Editing a nanobody against a Chloroflexota nucleotidyltransferase

A glutamate on one of the target's helices marks this binding site, with an aspartate one turn away and arginines on a nearby strand. The target is a nucleotidyltransferase family protein from a Chloroflexota bacterium, and the binder is a nanobody of 122 residues. All structures here are computed, so read each effect on binding as a prediction, not a measurement.

Target sequence: MKPSDVAVLVLAAGAGSRFSAGLPGTDQPARDGVAASKLLAPLDGRPVLEHVLDRAAELRSAATVVVLGSGPAADSIEASIAWRQERRVINAHPERGLASSLRVGLVEMARPELASTGAALIMLGDQPRVRLGVMRALLAAAAATPMSLIVAPRYAEGGGSNPLLVRRAAWPLAAEMEGDRGFGPLLRARPDLVLFVDVSGTNPDVDTPADLAHLSRA

Starting binder sequence: EVQLLESGGGEVQPGGSLRLSCAASGFTFSGYIMSWYRQAPGKQREWVSVISISGYTNYAESVKGRFTISRDNAKNTLYLQMSSLRAEDTAVYYCTSRESFSGRGSNAPTYWGQGTLVTVKP

Backbone model:
Amino acid sequence: MKPSDVAVLVLAAGAGSRFSAGLPGTDQPARDGVAASKLLAPLDGRPVLEHVLDRAAELRSAATVVVLGSGPAADSIEASIAWRQERRVINAHPERGLASSLRVGLVEMARPELASTGAALIMLGDQPRVRLGVMRALLAAAAATPMSLIVAPRYAEGGGSNPLLVRRAAWPLAAEMEGDRGFGPLLRARPDLVLFVDVSGTNPDVDTPADLAHLSRA
Amino acid sequence: EVQLLESGGGEVQPGGSLRLSCAASGFTFSGYIMSWYRQAPGKQREWVSVISISGYTNYAESVKGRFTISRDNAKNTLYLQMSSLRAEDTAVYYCTSRESFSGRGSNAPTYWGQGTLVTVKP
Repeated sequence: MKPSDVAVLVLAAGAGSRFSAGLPGTDQPARDGVAASKLLAPLDGRPVLEHVLDRAAELRSAATVVVLGSGPAADSIEASIAWRQERRVINAHPERGLASSLRVGLVEMARPELASTGAALIMLGDQPRVRLGVMRALLAAAAATPMSLIVAPRYAEGGGSNPLLVRRAAWPLAAEMEGDRGFGPLLRARPDLVLFVDVSGTNPDVDTPADLAHLSRA
Repeated sequence: EVQLLESGGGEVQPGGSLRLSCAASGFTFSGYIMSWYRQAPGKQREWVSVISISGYTNYAESVKGRFTISRDNAKNTLYLQMSSLRAEDTAVYYCTSRESFSGRGSNAPTYWGQGTLVTVKP
């Protein structure tokens, strides 16, 4: 599958939880009345989310769609990020979890302007060390196995299954998903739909200030 | 037609203060993200500060603690209060605006004012 056959979907609405309680290595306290998202926490001098968007841009896909939540945290992300040509959409109900954000994003990707894309590459906004080589390996595996509906990495050192490549024919499965786990339960329940690609290393997320401090040294 | 008109620049001694204003017209001010940029002679334009539609603010490290961005949506005006000014703050200061994504797609342009000169005497 060529990059031009794919649209990248970045899920960045999970900022409904505040990350403003003390970050390791920062002197910036929580601000009165305004919540800061963990996606704006600096990593190597740049917001966590910008690292993800850089990797997405390097793929040179047909489009990049970013799902943001609503409210002050989403407003702060929109104001602070150095956007390129990313299409941004709002999940009005980010409290409904990752599955709701995924559905909102796939609806945007189903619009006529994007009708030529055959797959979504799903990326999480809190995984700033995502590797372009893994993204390309998933596309290559999809090209070699045209009947696969979902292509997922299997990390040698453990971790989740993102980024995740989902063919357009499988997008309706998002309607059956609930909560904060996205495609995770489906990958376990229906391994017959999934092609796994063995890759080195991990793909860590940023959930705590300690996670951020660890990644700053890597 | 979008218009951004900066004012309040001038000469000041080191350690002094200035307040910049940006009068906005031609758009619904409360729906726009507002920023300040500056360009010193012979240098690239650099970001100074941003204020979002909900009041979130952020600052470049070089000005943090000395500059305060604010907005008055009733007057369609953006402000930059500058204090403890240093020679390195000498620059042309620009007001910018762009529409928040909540009412449009991702391609909304950034509008720029003409700039106002701030000179901090040596």

Numbering runs sequentially along each chain, without an antibody scheme. At the start, that glutamate, target E78, meets I33 from the binder's first binding loop, CDR1, and R98, S100 and F101 from CDR3. The aspartate, target D75, meets S52 and S54 from CDR2. Each variant is made from the best design so far and compared with it. Edits always refer to the binder.

1. In CDR2, S52 hydrogen bonds to target D75. In CDR3, R98 forms a salt bridge with target E78 and a hydrogen bond to its backbone. Do S52->T and R98->S undermine what the starting design does well? Prediction: Yes, severely. The binder cannot be placed reliably on the target. Losing the salt bridge is a plausible cause, but the paired edits cannot be judged separately. Neither is kept.

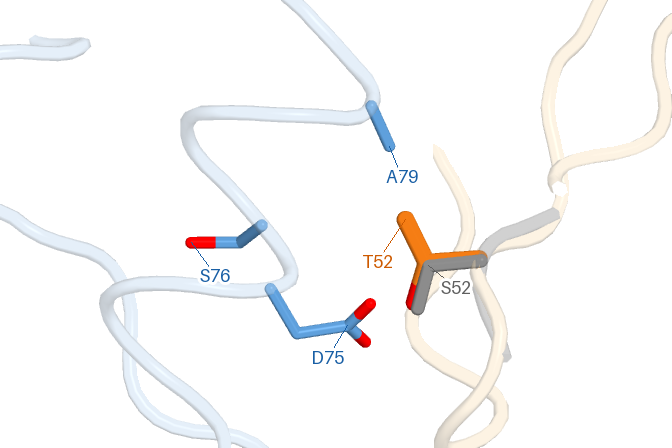
S52->T is laid onto the earlier pose near target D75, S76 and A79, with the old side chain gray, the new one orange and target residues blue. Here and below, any dashes link polar atoms that lie close in one sampled model; only those that persist from model to model count as bonds in the text.

2. Besides holding target E78, binder R98 lies close to another positive charge, target R88. Tighter or looser binding after R98->L alone? Prediction: Much looser. No dependable binding arrangement emerges. Leucine removes the possible repulsion, but its side chain offers neither charge nor hydrogen bonds to E78, which probably costs far more. R98 stays.

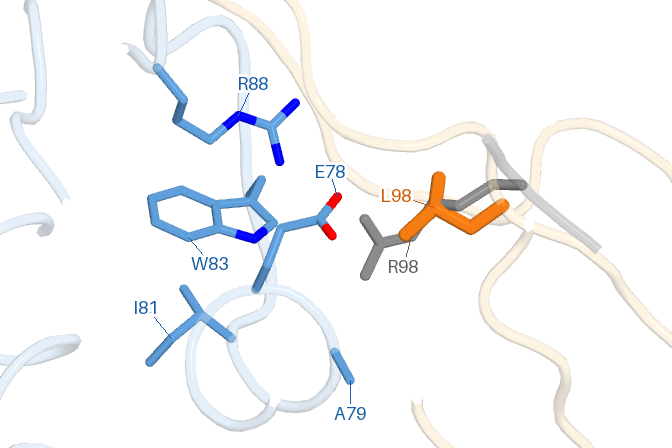
R98->L is overlaid on the earlier pose beside target E78, W83 and R88.

3. The small hydroxyl side chain of binder S52 bonds to target D75. How does S52->K affect recognition of the target? Prediction: Recognition suffers badly. The binder's position becomes uncertain. Lysine could in principle pair with aspartate, but it may be too long for a space that serine already spans. The edit is dropped.

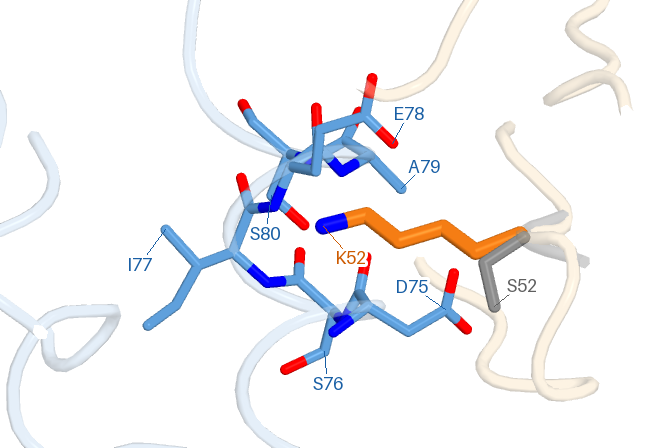
S52->K is overlaid on the earlier pose near target D75, S76 and A79.

4. S100 in CDR3 hydrogen bonds to target E78. Would you expect S100->D to destabilise the complex? Prediction: Yes, it is likely to be greatly destabilised. No trustworthy placement results. The edit puts a negative charge near target E78 and D75, so repulsion is a reasonable explanation. The starting design stands.

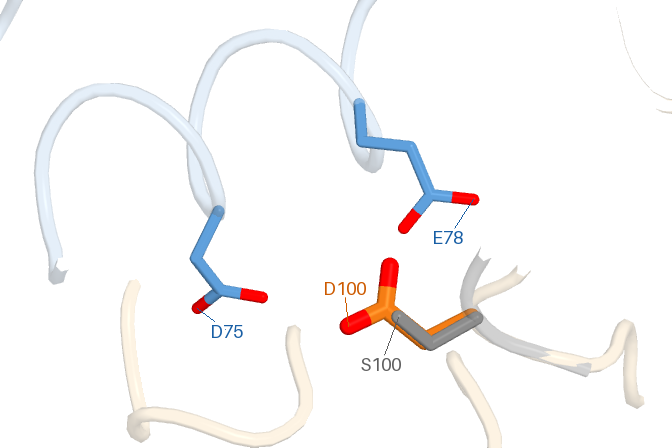
S100->D is overlaid on the earlier pose with target D75 and E78.

5. S102, also in CDR3, makes no consistent contact with the target. Does S102->Y weaken or strengthen binding? Prediction: It weakens binding sharply. The binder has no clear seat on the target, and no lost contact explains why. A bulky ring may crowd the interface or reshape the loop. Serine stays.

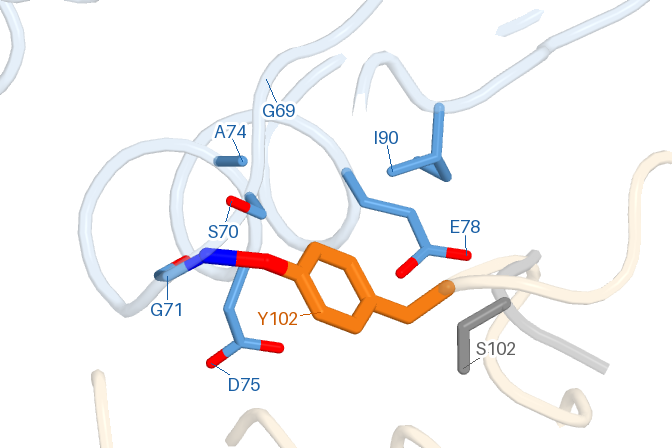
S102->Y is shown with target residues including S70, A74, E78 and I90.

6. Binder R98 grips both the side chain and the backbone of target E78. Does R98->N undermine what the best design so far does well? Prediction: Yes, it undermines it. The bound arrangement is again in doubt. Asparagine can donate hydrogen bonds, but it is short and neutral, suggesting that polarity cannot replace arginine's reach and charge. The edit is not kept.

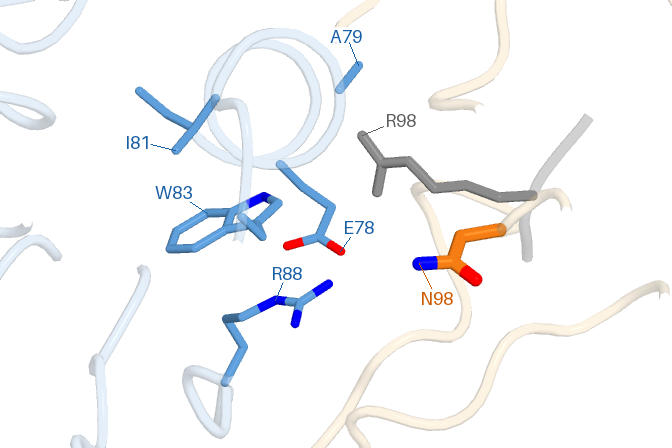
R98->N is shown beside target E78, A79 and R88.

7. Y56 in CDR2 rests against target V34 and S76, while E99 in CDR3 only grazes target E78. Tighter or looser binding after Y56->L and E99->H? Prediction: Far looser. The model offers no reliable set of new contacts. Leucine may fit less well than the flat ring, or histidine may disturb CDR3, and this variant cannot distinguish the two. Both edits are dropped.

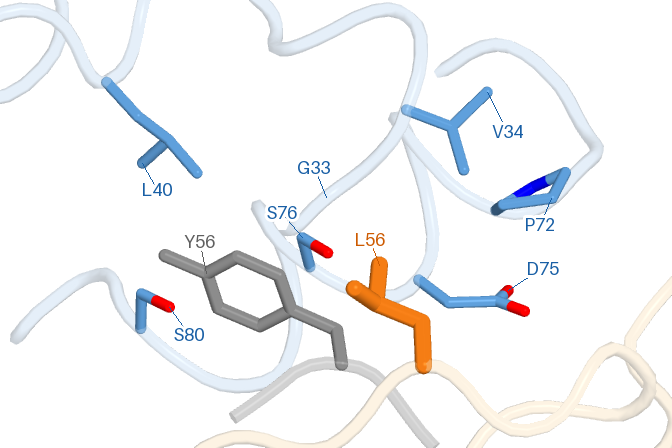
Y56->L is shown among target V34, L40, S76 and S80.

8. Binder Y56 lies against target V34 and S76, and binder S100 bonds to target E78. What do Y56->F and S100->R do to recognition? Prediction: Recognition looks essentially the same. The binder shifts, with F56 still touching S76 and R100 forming a salt bridge to target D75. Binder G105 and S106 gain backbone hydrogen bonds to target R88 and R84, respectively. However, binder I33 leaves target E78, and binder R104 approaches the like charge of target R87. Gains and losses seem to cancel, and the starting design remains the best so far.

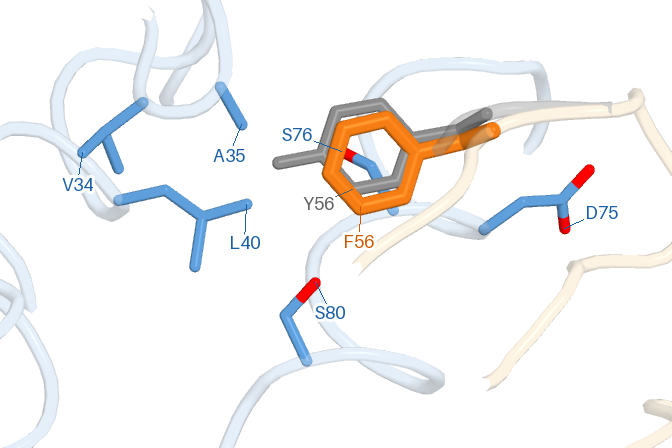
Y56->F is shown with target V34, L40, S76 and S80.

9. The positive charge of binder R98 pairs with target E78. Would you expect R98->E to destabilise the complex? Prediction: Yes, a large loss of stability is likely. No convincing complex emerges. Glutamate might attract target R88, but it would also face the negative E78. Every replacement tried here removes the positive charge, which points to the salt bridge as important. R98 is retained.

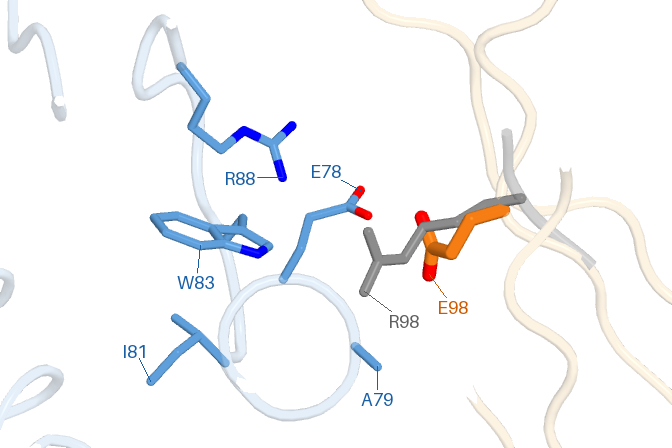
R98->E is overlaid on the earlier pose near target E78, I81 and R88.

10. In CDR2, I53 brushes target D75, and T57 has no regular partner on the target. Do I53->N and T57->E weaken or strengthen binding? Prediction: They weaken it greatly. The binder's placement is unresolved, and the sparse original contacts do not explain the loss. Neither edit is carried forward.

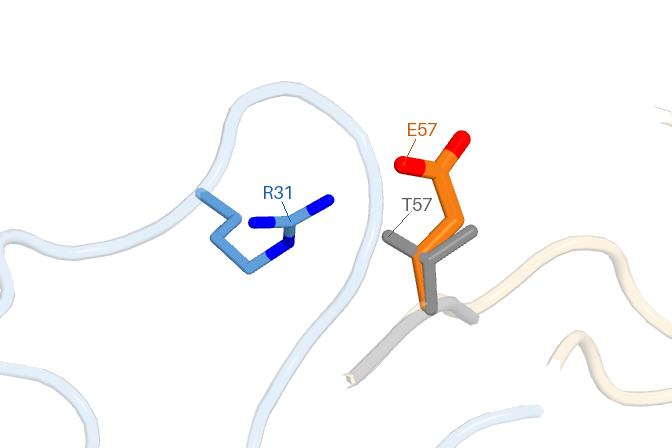
T57->E is overlaid on the earlier pose beside target R31.

11. G55 in CDR2 makes only glancing contact with target V34 and D75. Does G55->W undermine what the best design so far does well? Prediction: No, it builds on it. The tryptophan itself only skims V34, but the binder moves. Its S54 now rests against target P72 and its Y56 against target S80, while its R104 nears the positive target R87. The benefit probably comes indirectly, through this repositioning. The variant becomes the best design so far.

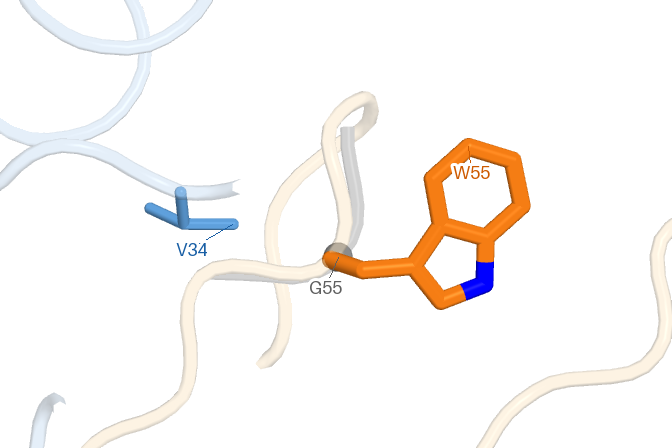
G55->W is shown beside target V34.

12. With W55 in place, binder Y56 contacts target Q28, V34, S76 and S80, and hydrogen bonds to S80. Binder T57 has a backbone hydrogen bond to Q28. Tighter or looser binding after Y56->G and T57->M? Prediction: Much looser. The binder no longer has a well-defined position. Removing the broad tyrosine ring is the likelier cause, although the edits are not tested apart. This pair is dropped.

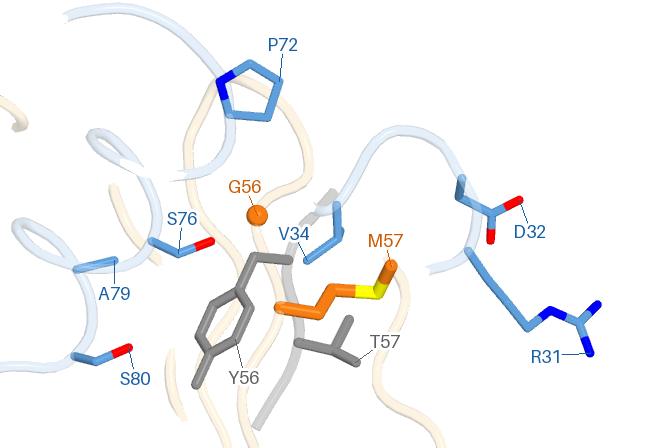
Y56->G and T57->M are shown with target R31, V34, S76 and S80.

13. G105 in CDR3 makes a backbone hydrogen bond to target R88. How well does the binder recognise the target after G105->Q? Prediction: Recognition suffers heavily. No new contacts can be assigned with confidence. Glycine allows backbone angles and close approaches that other residues resist, and the loop may need that freedom to reach R88. G105 stays.

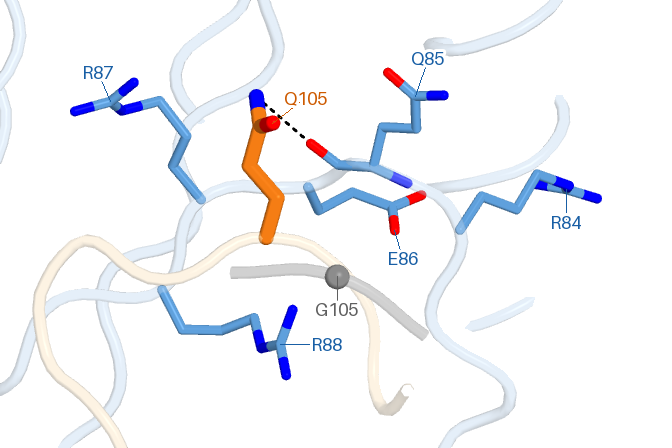
G105->Q is shown along the target stretch from R84 to R88.

14. Binder S106 and target R84 share a hydrogen bond between their backbones. Would you expect S106->H to destabilise the complex? Prediction: Yes, the complex is likely destabilised. The binder shifts, and H106 loses that bond and only brushes target R87. Binder N107 gains a hydrogen bond to target R88, and binder R104 moves away from R87. Against this, binder G103 loses its backbone bond to R88, and binder Y56 its packing against target S80. The larger side chain may push CDR3 out of alignment. S106 stays.

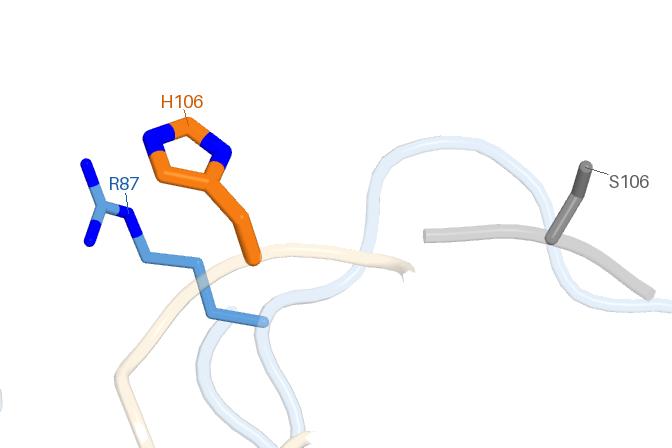
S106->H is shown near target R87, with the old binder laid onto the new pose.

15. Binder T57 bonds through its backbone to target Q28, and binder S100 now only grazes target D75 and E78. Do T57->M and S100->N weaken or strengthen binding? Prediction: They strengthen it. M57 has no lasting target contact, and N100 touches the two acids just as lightly. Elsewhere, binder S52 and I53 settle against D75, and binder Y56 against target A36. Hydrogen bonds from S52 and the binder's S54 backbone to D75 disappear, as does that from Y56 to target S80. Closer packing may outweigh these losses, though neither edit can take the credit alone. Both join W55 in the best design so far.

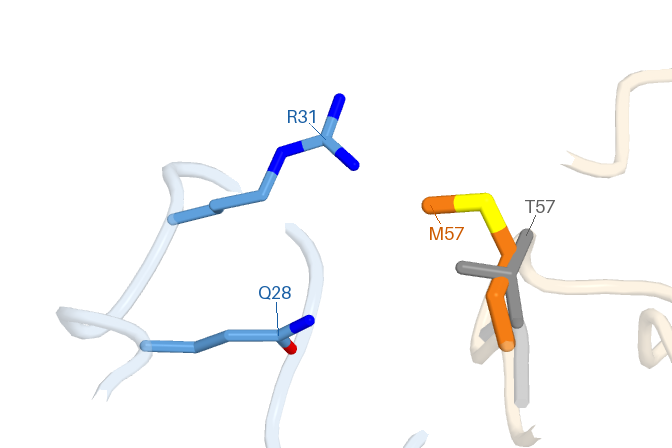
T57->M is shown with target Q28 and R31.

16. In this design, W55 in CDR2 makes no consistent contact with the target. Does W55->G undermine what the best design so far does well? Prediction: No, it improves on it. The restored glycine lightly touches target V34, which hardly explains the gain. The value of tryptophan seems to depend on the rest of the binder, and with M57 and N100 present a flexible glycine may suit the loop better. The edit is kept.

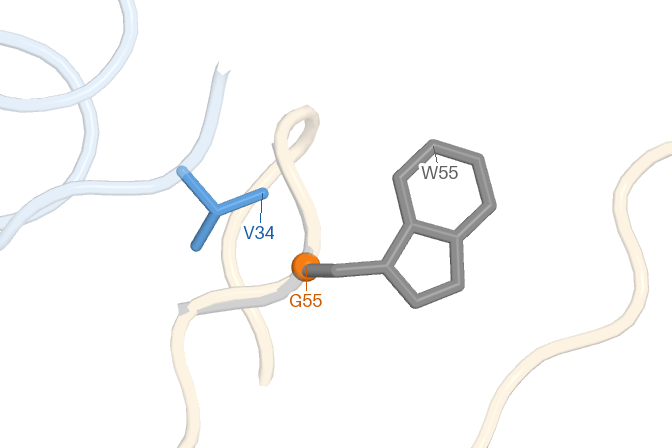
W55->G is shown next to target V34.

The best design overall is variant 16. It differs from the start only by T57->M and S100->N, yet its predicted binding is far better. Confidence in its modelled interface is moderate.

Final binder sequence: EVQLLESGGGEVQPGGSLRLSCAASGFTFSGYIMSWYRQAPGKQREWVSVISISGYMNYAESVKGRFTISRDNAKNTLYLQMSSLRAEDTAVYYCTSRENFSGRGSNAPTYWGQGTLVTVKP

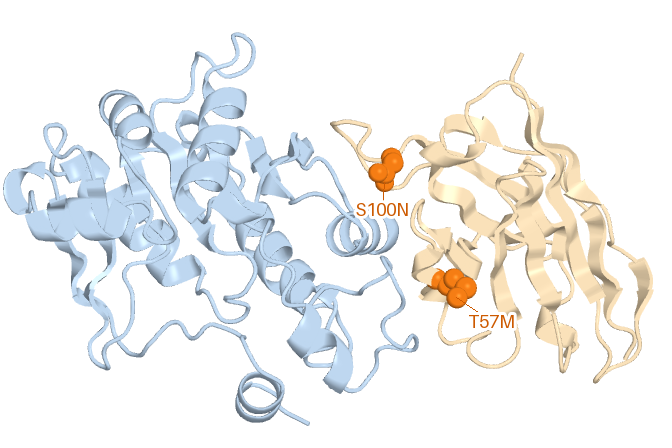
The whole final complex has the target in pale blue and the binder in pale orange, with the changed side chains, M57 and N100, as orange spheres.

What does this target want from a binder? The predictions favor a close fit around its acidic helix. Target E78 is best served by the long, positive arginine at binder position 98, with hydrophobic I33 and F101 alongside. Target D75 sits against binder S52 and I53 and takes hydrogen bonds from the small, polar S54 and N100. Binder position 56 appears to need an aromatic ring, and tyrosine there covers target Q28, A36, L40 and S76. Binder M57 is favored together with N100, though it has no steady contact of its own.

Further along CDR3, the predictions favor small residues that let the backbone approach. Binder G103 and G105 bond to target R88, and binder S106 to target R84, while binder N107 reaches the backbone of target I81 and W83. Salt bridges from framework K64 to target D27 and from binder R104 to target E113 complete the modelled interface, although no variant tests them. The predictions argue against replacing binder R98, putting an acid at 100, removing the ring at 56, or placing large side chains at 52, 102, 105 or 106.